A proline sits in a loop of this target, a Rieske (2Fe-2S) protein from Bacteroidota, and both helices of an 85-residue minibinder met around it in the starting design. All structures and binding effects described here were computed, and none was measured.

Target sequence: MQRRKFIKTACMGAACCVAGGSALLQGCGTAVYYAEYQLTGKRLAVEKSAFQYTTKKGELHERMFVLVKPTGAAFPISLYRTPEGYTACLMRCSHQACEVEVQGSRYACPCHGSEFDIYGTALNGPADQPLQTFKLEENETQIFILLP

Starting binder: DDKERIVRQLQEQLRRLQRRYRYLRAERQQTFRERQRLRRQGGGGARARALAKEQQQLDEQLQVLFWQIMNLKWQLKRLQQQLAQ

Predicted complex (target, then binder):
């Protein structure tokens, strides 16, 4: 039964790995990574290499998401890898504007328990409107988040 | 050769999984909308329990598919990089 005996690591919790153990590390971790960005006009450029890191054993791994928070922004933008490519969601709950958190492959609002998928679609109330999303462009090395 | 054949096989598998993922996502969104409609009507009982069970089953399937797809994309990326060397 239970018990999840969490291995508490300050940087990457494998906190809640579901049963089965095929979960990817970033999906179970609690640490977030804020990517460097370059803002030109209304384009936020993020390097695709921001998703990669090398473990102490020299193994290459990929993050499932990175956060981008331009100077002065009230909320971060989550740039998440998807089956089709990438999606960018503003981490502001559509119910009452609390900052949402990434939990596995979802965003969860700590204020009232709303949940959204990685595309920003509302999955559980009280929120019933999606998160704000952003159009993306990309080339071989960069992803561009287009700000309104 | 053998690596190129393996890449083609994995690409075909990836396309099948992506289609199923899109289908199940659409079903899940439909389940949420139906639950909201039922809640607004004061509904409960057997229909509410059936929708909750359907939602749980869809969430479990979507999570499995999501990670299968992401792992497969990673495998393909590595194989294609090896072929480019």
């Amino acid at each position: 039964m239970q018990r999840r005996k969490f291995i508490k690591t300050a940087c990457m919790g494998a906190a809640c790995c579901v049963a089965g153990g095929s979960a990817l590390l970033q999906g179970c971790g609690t640490a977030v990574y804020y990517a460097e960005y370059q803002l030109t006009g209304k384009r936020l450029a993020v390097e695709k290499s921001a998703f990669q890191y090398t473990t102490k054993k020299g193994e290459l791994h990929e993050r499932m998401f990175v956060l981008v928070k331009p100077t002065g922004a009230a909320f971060p933008i989550s740039l998440y890898r998807t089956p089709e490519g990438y999606t960018a969601c503003l981490m502001r709950c559509s119910h009452q504007a609390c900052e949402v958190e990434v939990q596995g492959s979802r965003y969860a609002c700590p204020c009232h328990g709303s949940e959204f998928d990685i595309y920003g679609t509302a999955l559980n109330g009280p929120a019933d409107q999606p998160l704000q999303t952003f159009k993306l462009e990309e080339n071989e090395t960069q992803i561009f988040i287009l700000l309104p | 050769d053998d690596k190129e054949r393996i890449v083609r096989q994995l690409q075909e598998q990836l396309r099948r999984l992506q289609r199923r993922y899109r289908y199940l996502r659409a079903e899940r969104q439909q389940t949420f909308r139906e639950r909201q409609r039922l809640r607004r009507q004061g509904g409960g009982g057997a229909r509410a329990r059936a929708l909750a069970k359907e939602q749980q089953q869809l969430d479990e399937q979507l999570q499995v598919l999501f990670w299968q797809i992401m792992n497969l994309k990673w495998q393909l990326k590595r194989l294609q990089q090896q072929l480019a060397q």

That proline was the target's Pro83. From there, the binder's first helix ran along target residues Asp117 to Asn124, while its second reached across to Met64 and Glu62. Each variant was compared with its parent, the best design up to that point.

## F66E and I69V

Together, F66E and I69V in the second helix were predicted to weaken binding greatly. The binder's Phe66 had rested against the target's Met64, Pro83, Ser105 and Ile118, and its Ile69 against Pro83. The variant had no reliable placement on the target. A carboxylate probably suited this largely nonpolar patch poorly, though the smaller valine may have contributed.

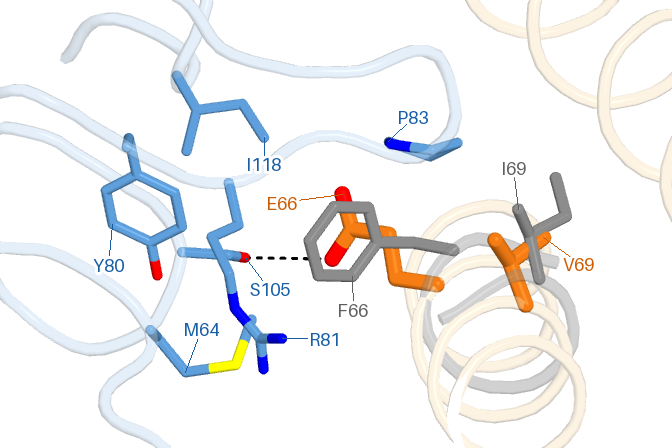
F66E and I69V near target Met64, Pro83, Ser105 and Ile118, with old side chains gray, new ones orange and target residues blue. The close-ups each come from a single predicted structure, whose polar contacts are dashed; the description keeps to bonds found in a majority of the models.

## K73E

With K73E, predicted affinity decreased. Lys73, on the binder's second helix, had hydrogen-bonded to the backbone of target Thr82 and Pro83 and leaned on the proline, whereas glutamate only grazed them. Lysine can donate hydrogen bonds to backbone carbonyls and a carboxylate cannot, which may explain the loss.

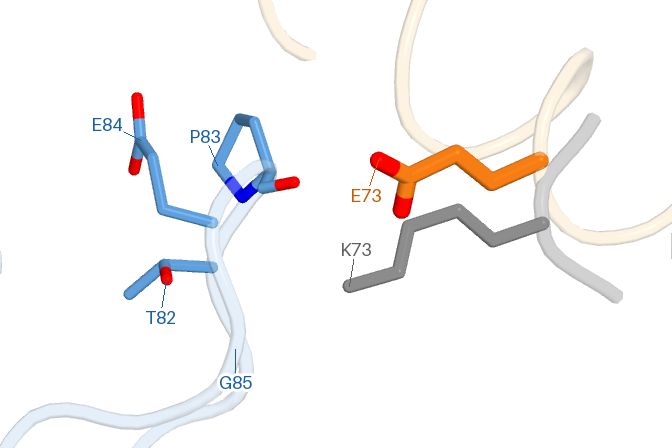
K73E beside the target loop from Thr82 to Gly85.

## R25Y and F66N

Pairing R25Y with F66N was computed to be highly unfavorable. On the first helix, Arg25 had formed a salt bridge with target Asp117, lain against Tyr119 and hydrogen-bonded to Thr121. The variant gave up that charge along with the binder's Phe66 ring, and no dependable complex emerged. Either loss could have been responsible.

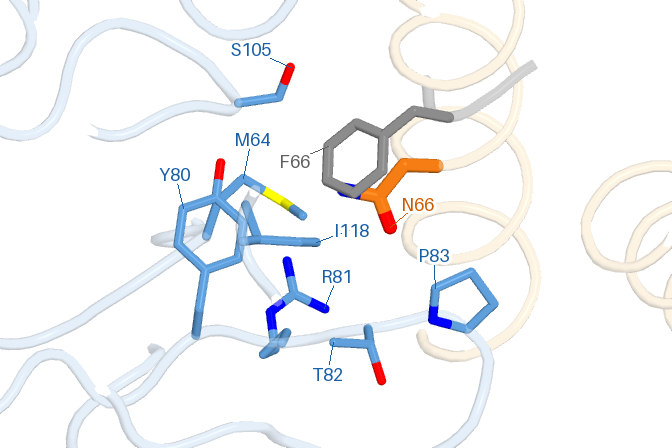
F66N among target Met64, Pro83, Ser105 and Ile118.

## Y21L and R22K

The first-helix replacements Y21L and R22K made the design much less likely to bind, by the model. The binder's Tyr21 had spanned target Pro83 and Tyr119, but leucine reached only the proline. Lysine at position 22 lost arginine's faint touch on target Glu84, and binder Gln29 came away from target Thr121. The shorter reach of leucine is a plausible cause, although it was not tested alone.

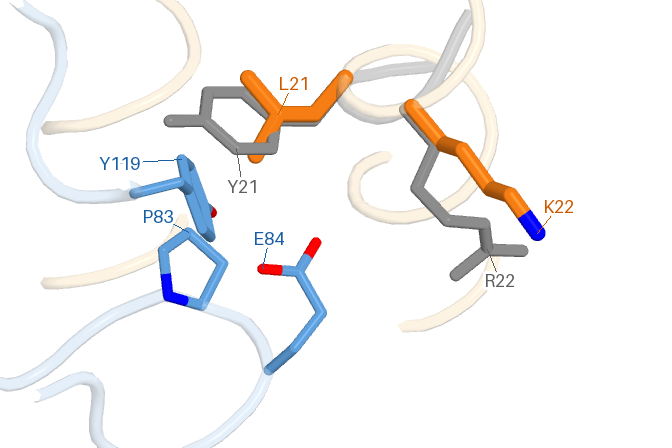
Y21L and R22K with target Pro83, Glu84 and Tyr119.

## Q29S

Predicted affinity decreased sharply with Q29S. Gln29 on the binder's first helix had sat against target Thr121, and with serine there the binder could not be placed with confidence. Serine may be too small to cover the threonine, and it also favors helices less. The lost contact alone hardly explains so large an effect.

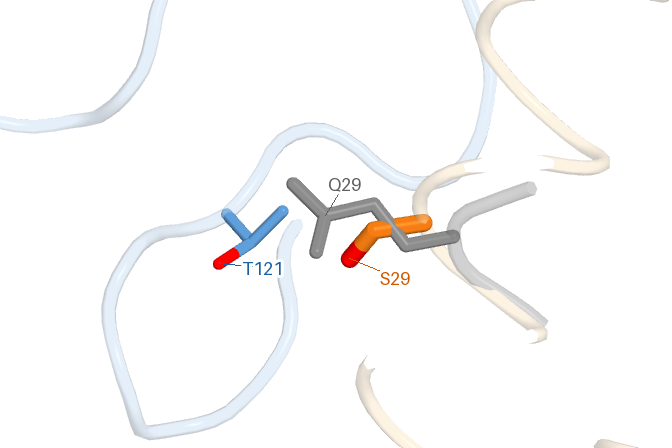
Q29S opposite target Thr121.

## Y21H

Y21H was predicted to weaken binding severely. Where the parent's tyrosine had bridged target Pro83 and Tyr119, the variant gave no trustworthy arrangement to inspect. Histidine is aromatic too, but smaller and more polar, which suggests that a ring alone was not enough.

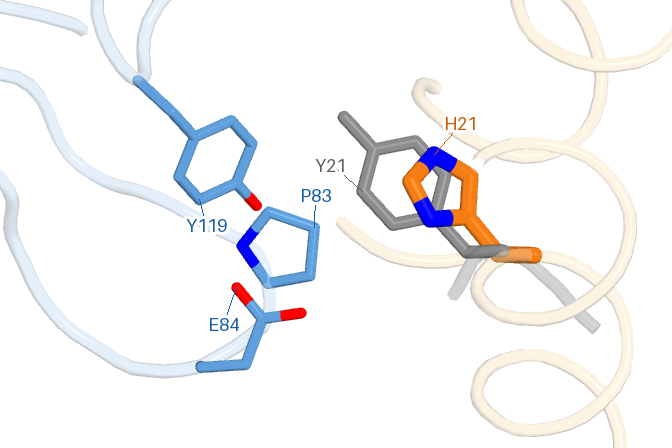
Y21H, overlaid on the parent's pose, with target Pro83, Glu84 and Tyr119.

## M70D

M70D, in the second helix, was computed to be unfavorable. Methionine had nestled among the target's Met64, Arg81, Thr82 and Pro83. Aspartate kept the Met64 contact and formed a salt bridge with Arg81, but let go of Thr82 and Pro83. Elsewhere, binder Trp74 picked up target His61. The new charge pair apparently did not repay the loss of methionine's broad, flexible packing.

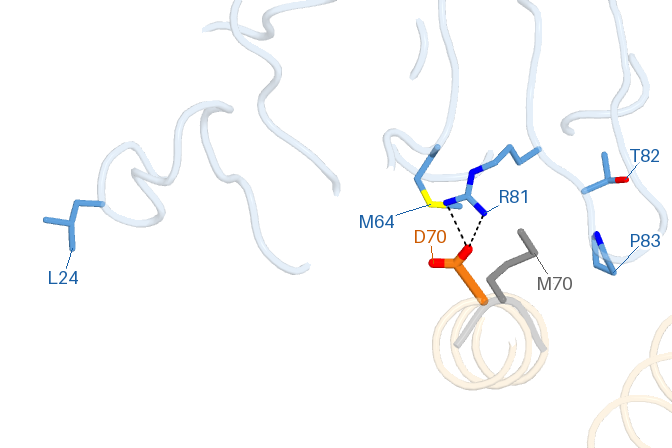
M70D amid target Met64, Arg81, Thr82 and Pro83.

## Y21K

By the model, Y21K left the design far less likely to bind. No convincing binding mode replaced the one in which tyrosine had touched target Pro83 and Tyr119. Lysine has length but lacks a flat face. Taken with leucine and histidine, it pointed to a need for a broad aromatic surface here.

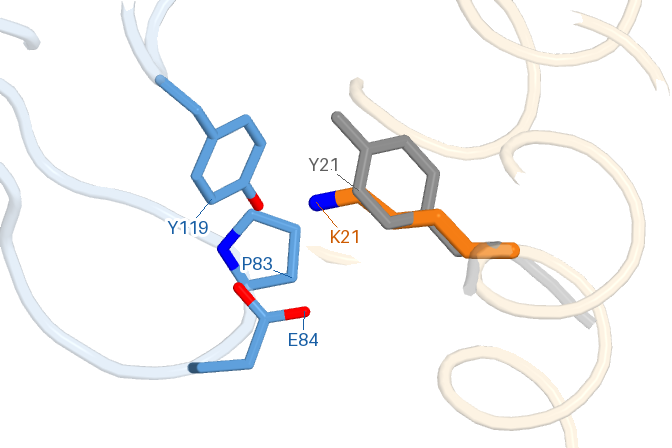
Y21K, superimposed on the parent's pose, near target Pro83, Glu84 and Tyr119.

## K73Q

K73Q decreased predicted affinity. Glutamine preserved both the packing and the backbone hydrogen bond at target Pro83, but lost the bond to the Thr82 backbone. Since a neutral amide and an acid both fell short, this loop seemed to prefer lysine's longer, positively charged donor.

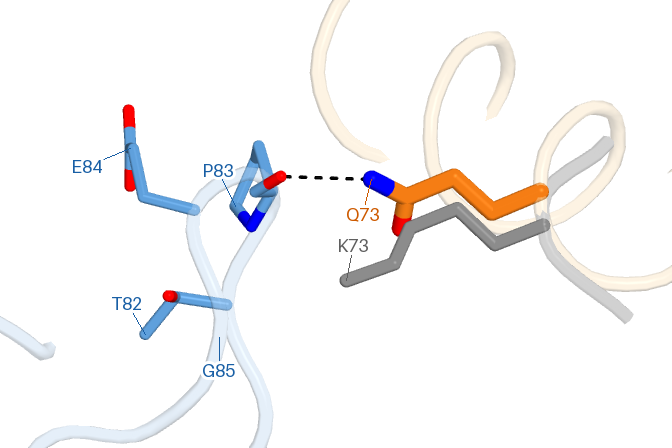
K73Q alongside target Thr82, Pro83, Glu84 and Gly85.

## Q18R and W74F

The combination of Q18R and W74F was predicted to strengthen binding. On the first helix, arginine kept glutamine's hydrogen bond to the backbone of target Pro83 and added packing against that residue. On the second, tryptophan had touched target Leu60 and Glu62, while the smaller phenylalanine settled against Glu62, Met64 and Arg81. Either could have tightened the fit around the proline's loop. Both were carried forward in the new parent.

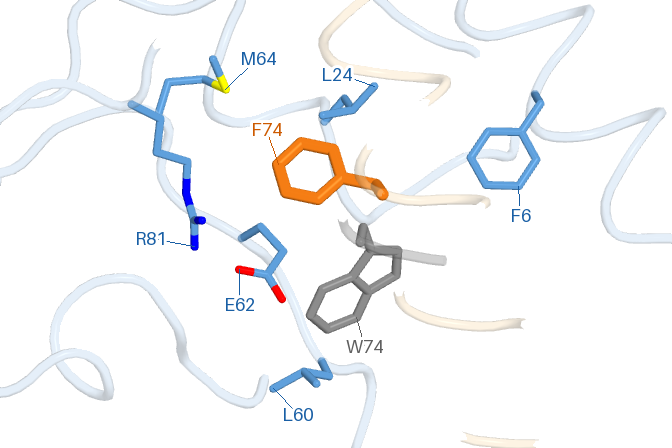
W74F with target Leu60, Glu62, Met64 and Arg81.

## R25H and Q36I

A large decrease in predicted affinity followed R25H and Q36I, both in the first helix. The binder's position on the target became uncertain. Its Gln36 had only brushed target Asp128, so the likelier cause was at position 25, where a short, mostly neutral histidine would struggle to reproduce arginine's links to target Asp117, Tyr119 and Thr121.

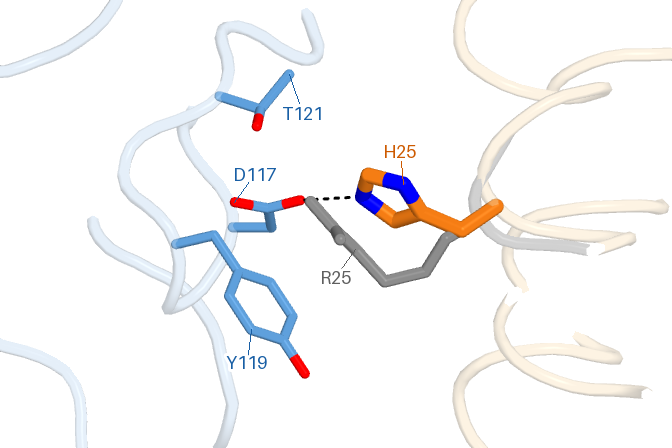
R25H facing target Asp117, Tyr119 and Thr121.

## R25W and I69W

Introducing tryptophans through R25W and I69W was computed to be strongly unfavorable. No well-defined complex was found. Tryptophan cannot replace arginine's salt bridge to target Asp117, and at binder position 69 it may have crowded target Pro83, where isoleucine had fitted. The two effects could not be separated.

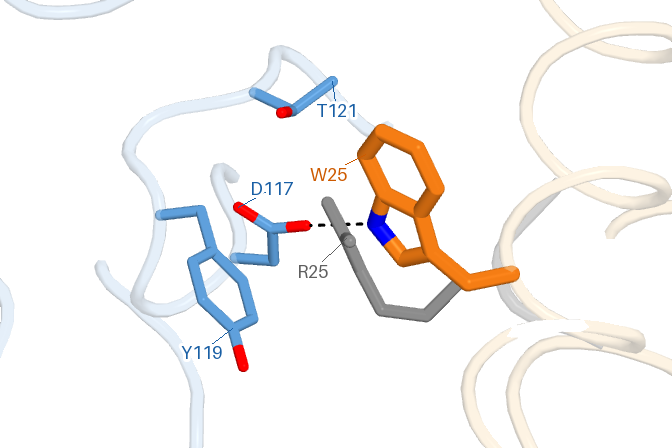
R25W near target Asp117, Tyr119 and Thr121.

## M70Q

M70Q was predicted to weaken binding. Glutamine, close to methionine in length, still touched target Met64 and made a hydrogen bond to the backbone of Arg81, but the packing on Thr82 and Pro83 was gone. As with aspartate, a polar interaction seemed a poor exchange for nonpolar coverage.

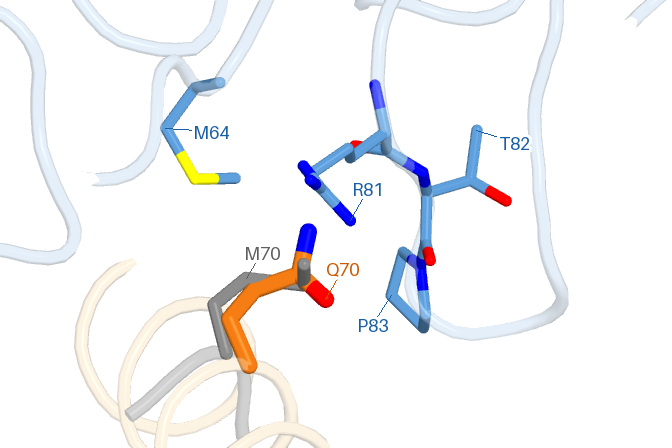
M70Q among target Met64, Arg81, Thr82 and Pro83.

## Q82N

Predicted affinity was essentially unchanged by Q82N. This position lay near the end of the binder's second helix, where neither glutamine nor the shorter asparagine made lasting contact with the target. The replacement was not kept.

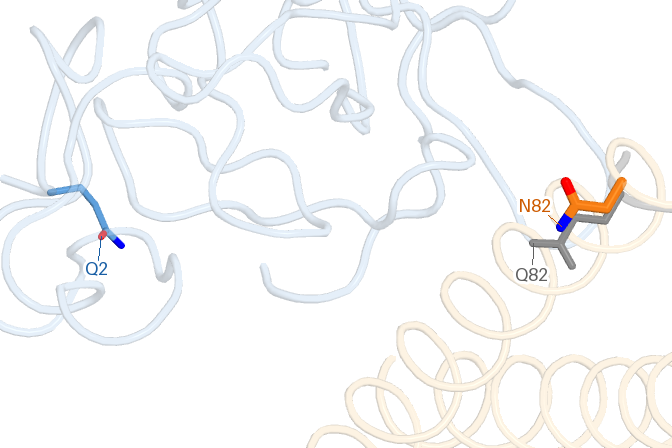
Q82N on the binder, shown with target Gln2.

## Q29V

Q29V made the design more likely to bind, by the model. Valine rested on target Thr121 as glutamine had, but the binder shifted: its Arg28 gained a hydrogen bond to target Asn124, and its Phe32 reached target Gly125. Valine's branched hydrocarbon may suit threonine's methyl group, offering packing surface that serine lacked while letting neighbors settle in. Q29V joined Q18R and W74F in the parent.

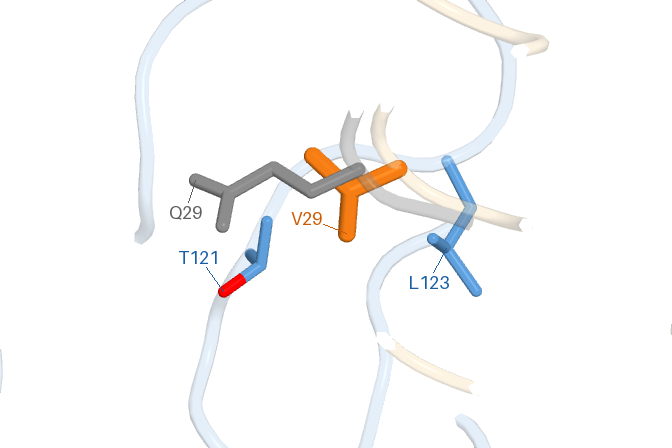
Q29V beside target Thr121 and Leu123.

## R25K and D59Y

R25K with D59Y was computed to be very unfavorable. Lysine stayed against target Tyr119 but paired with Glu84, abandoning Asp117 and Thr121. On the second helix, Asp59's salt bridge to target Arg106 gave way to a tyrosine that hydrogen-bonded to Arg106 and lay against it and Leu123.

The binder also moved. Its Arg28 left the like-charged target Arg106 and paired with Asp117, losing its bond to the Leu123 backbone. Binder Gln63 gained a hydrogen bond to target Ser105, while binder Arg18 stopped packing against target Pro83. The new contacts apparently did not make up for the old arrangement, though neither replacement can be blamed alone.

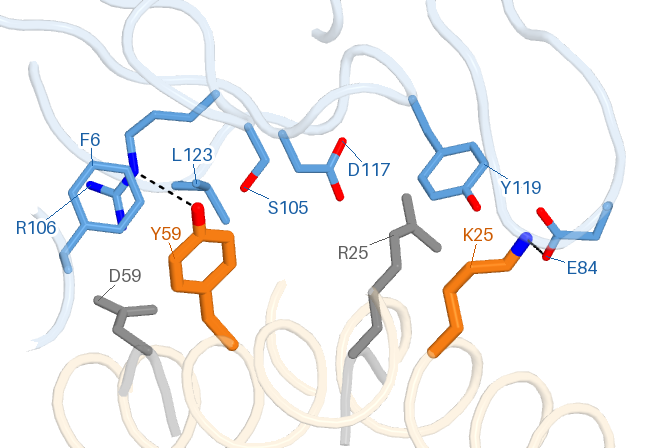
R25K and D59Y with target Glu84, Arg106, Asp117, Tyr119 and Leu123.

## F66Y

Predicted affinity increased with F66Y. Tyrosine retained the ring's contacts with target Met64, Pro83 and Ile118, touched Tyr80 in place of Ser105, and hydrogen-bonded to the backbone of Arg81. Meanwhile, binder Gln55 lost its hydrogen bond to target Asn124, and binder Lys73 its packing on Pro83. Unlike glutamate or asparagine, tyrosine supplied a polar group while keeping the ring, which probably outweighed those losses. The replacement was carried forward.

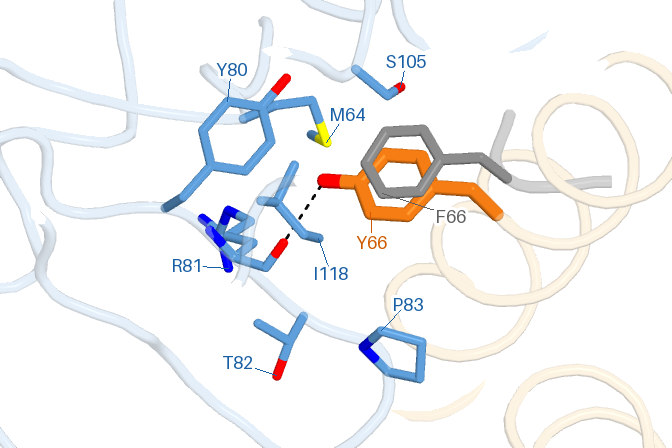
F66Y surrounded by target Met64, Tyr80, Arg81, Pro83 and Ile118.

## E60A and Q63D

E60A and Q63D together were computed to be roughly neutral. Neither of the original second-helix residues had held a steady contact with the target. Alanine made none either, and aspartate merely skimmed target Ser105. The parent was retained.

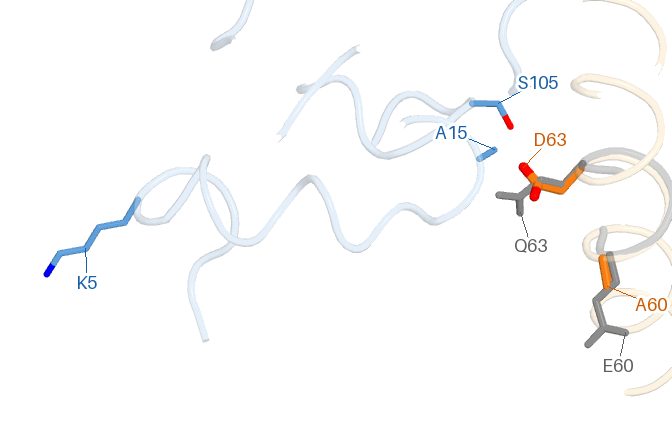
E60A and Q63D with target Lys5, Ala15 and Ser105.

## The resulting design

The best design overall carried Q18R, Q29V, F66Y and W74F. It was far more likely to bind than the starting design, by the model, and its interface was predicted with confidence.

Final binder: DDKERIVRQLQEQLRRLRRRYRYLRAERVQTFRERQRLRRQGGGGARARALAKEQQQLDEQLQVLYWQIMNLKFQLKRLQQQLAQ

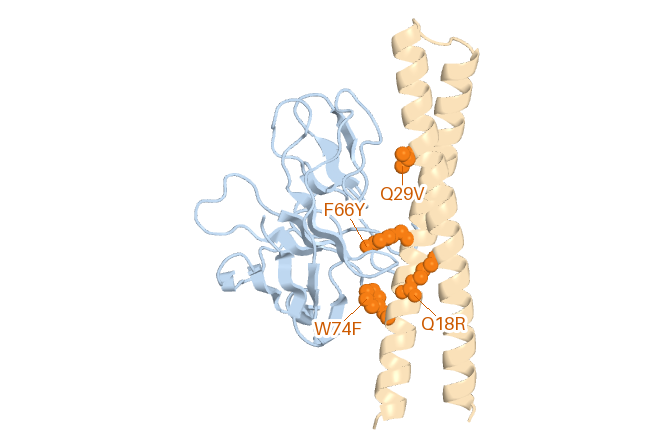
The whole final complex, with the target pale blue, the binder pale orange and side chains that differ from the start as orange spheres.

## What this target wants

The predictions favored a binder that surrounds the target's Pro83 with aromatic and nonpolar side chains. On the binder, that meant a broad ring at Tyr21, a ring with a hydrogen-bonding tip at Tyr66, and flexible nonpolar packing at Met70. Ile69 also lay against the proline, though it was never varied alone. Long, positively charged donors suited the loop's backbone, most clearly Lys73. The binder's Arg18 on that loop and Phe74 near target Met64 were favored as a pair.

Along the neighboring stretch of the target, the favored designs kept binder Arg25 against target Asp117, Tyr119 and Thr121. Every variant without it fared far worse, although each carried a second replacement. A compact, nonpolar Val29 was preferred opposite target Thr121, with binder Arg28 and Phe32 covering the loop around target Leu123, and binder Asp59 pairing with target Arg106.

The predictions argued against smaller or nonaromatic residues at binder position 21, serine at 29, polar residues at 70, an acid or amide at 73 and, from paired replacements, loss of the ring at 66. Changes at 60, 63 and 82 mattered little. A new hydrogen bond or salt bridge was no guarantee of higher predicted affinity, and it was favored where the side chain's main packing survived alongside it.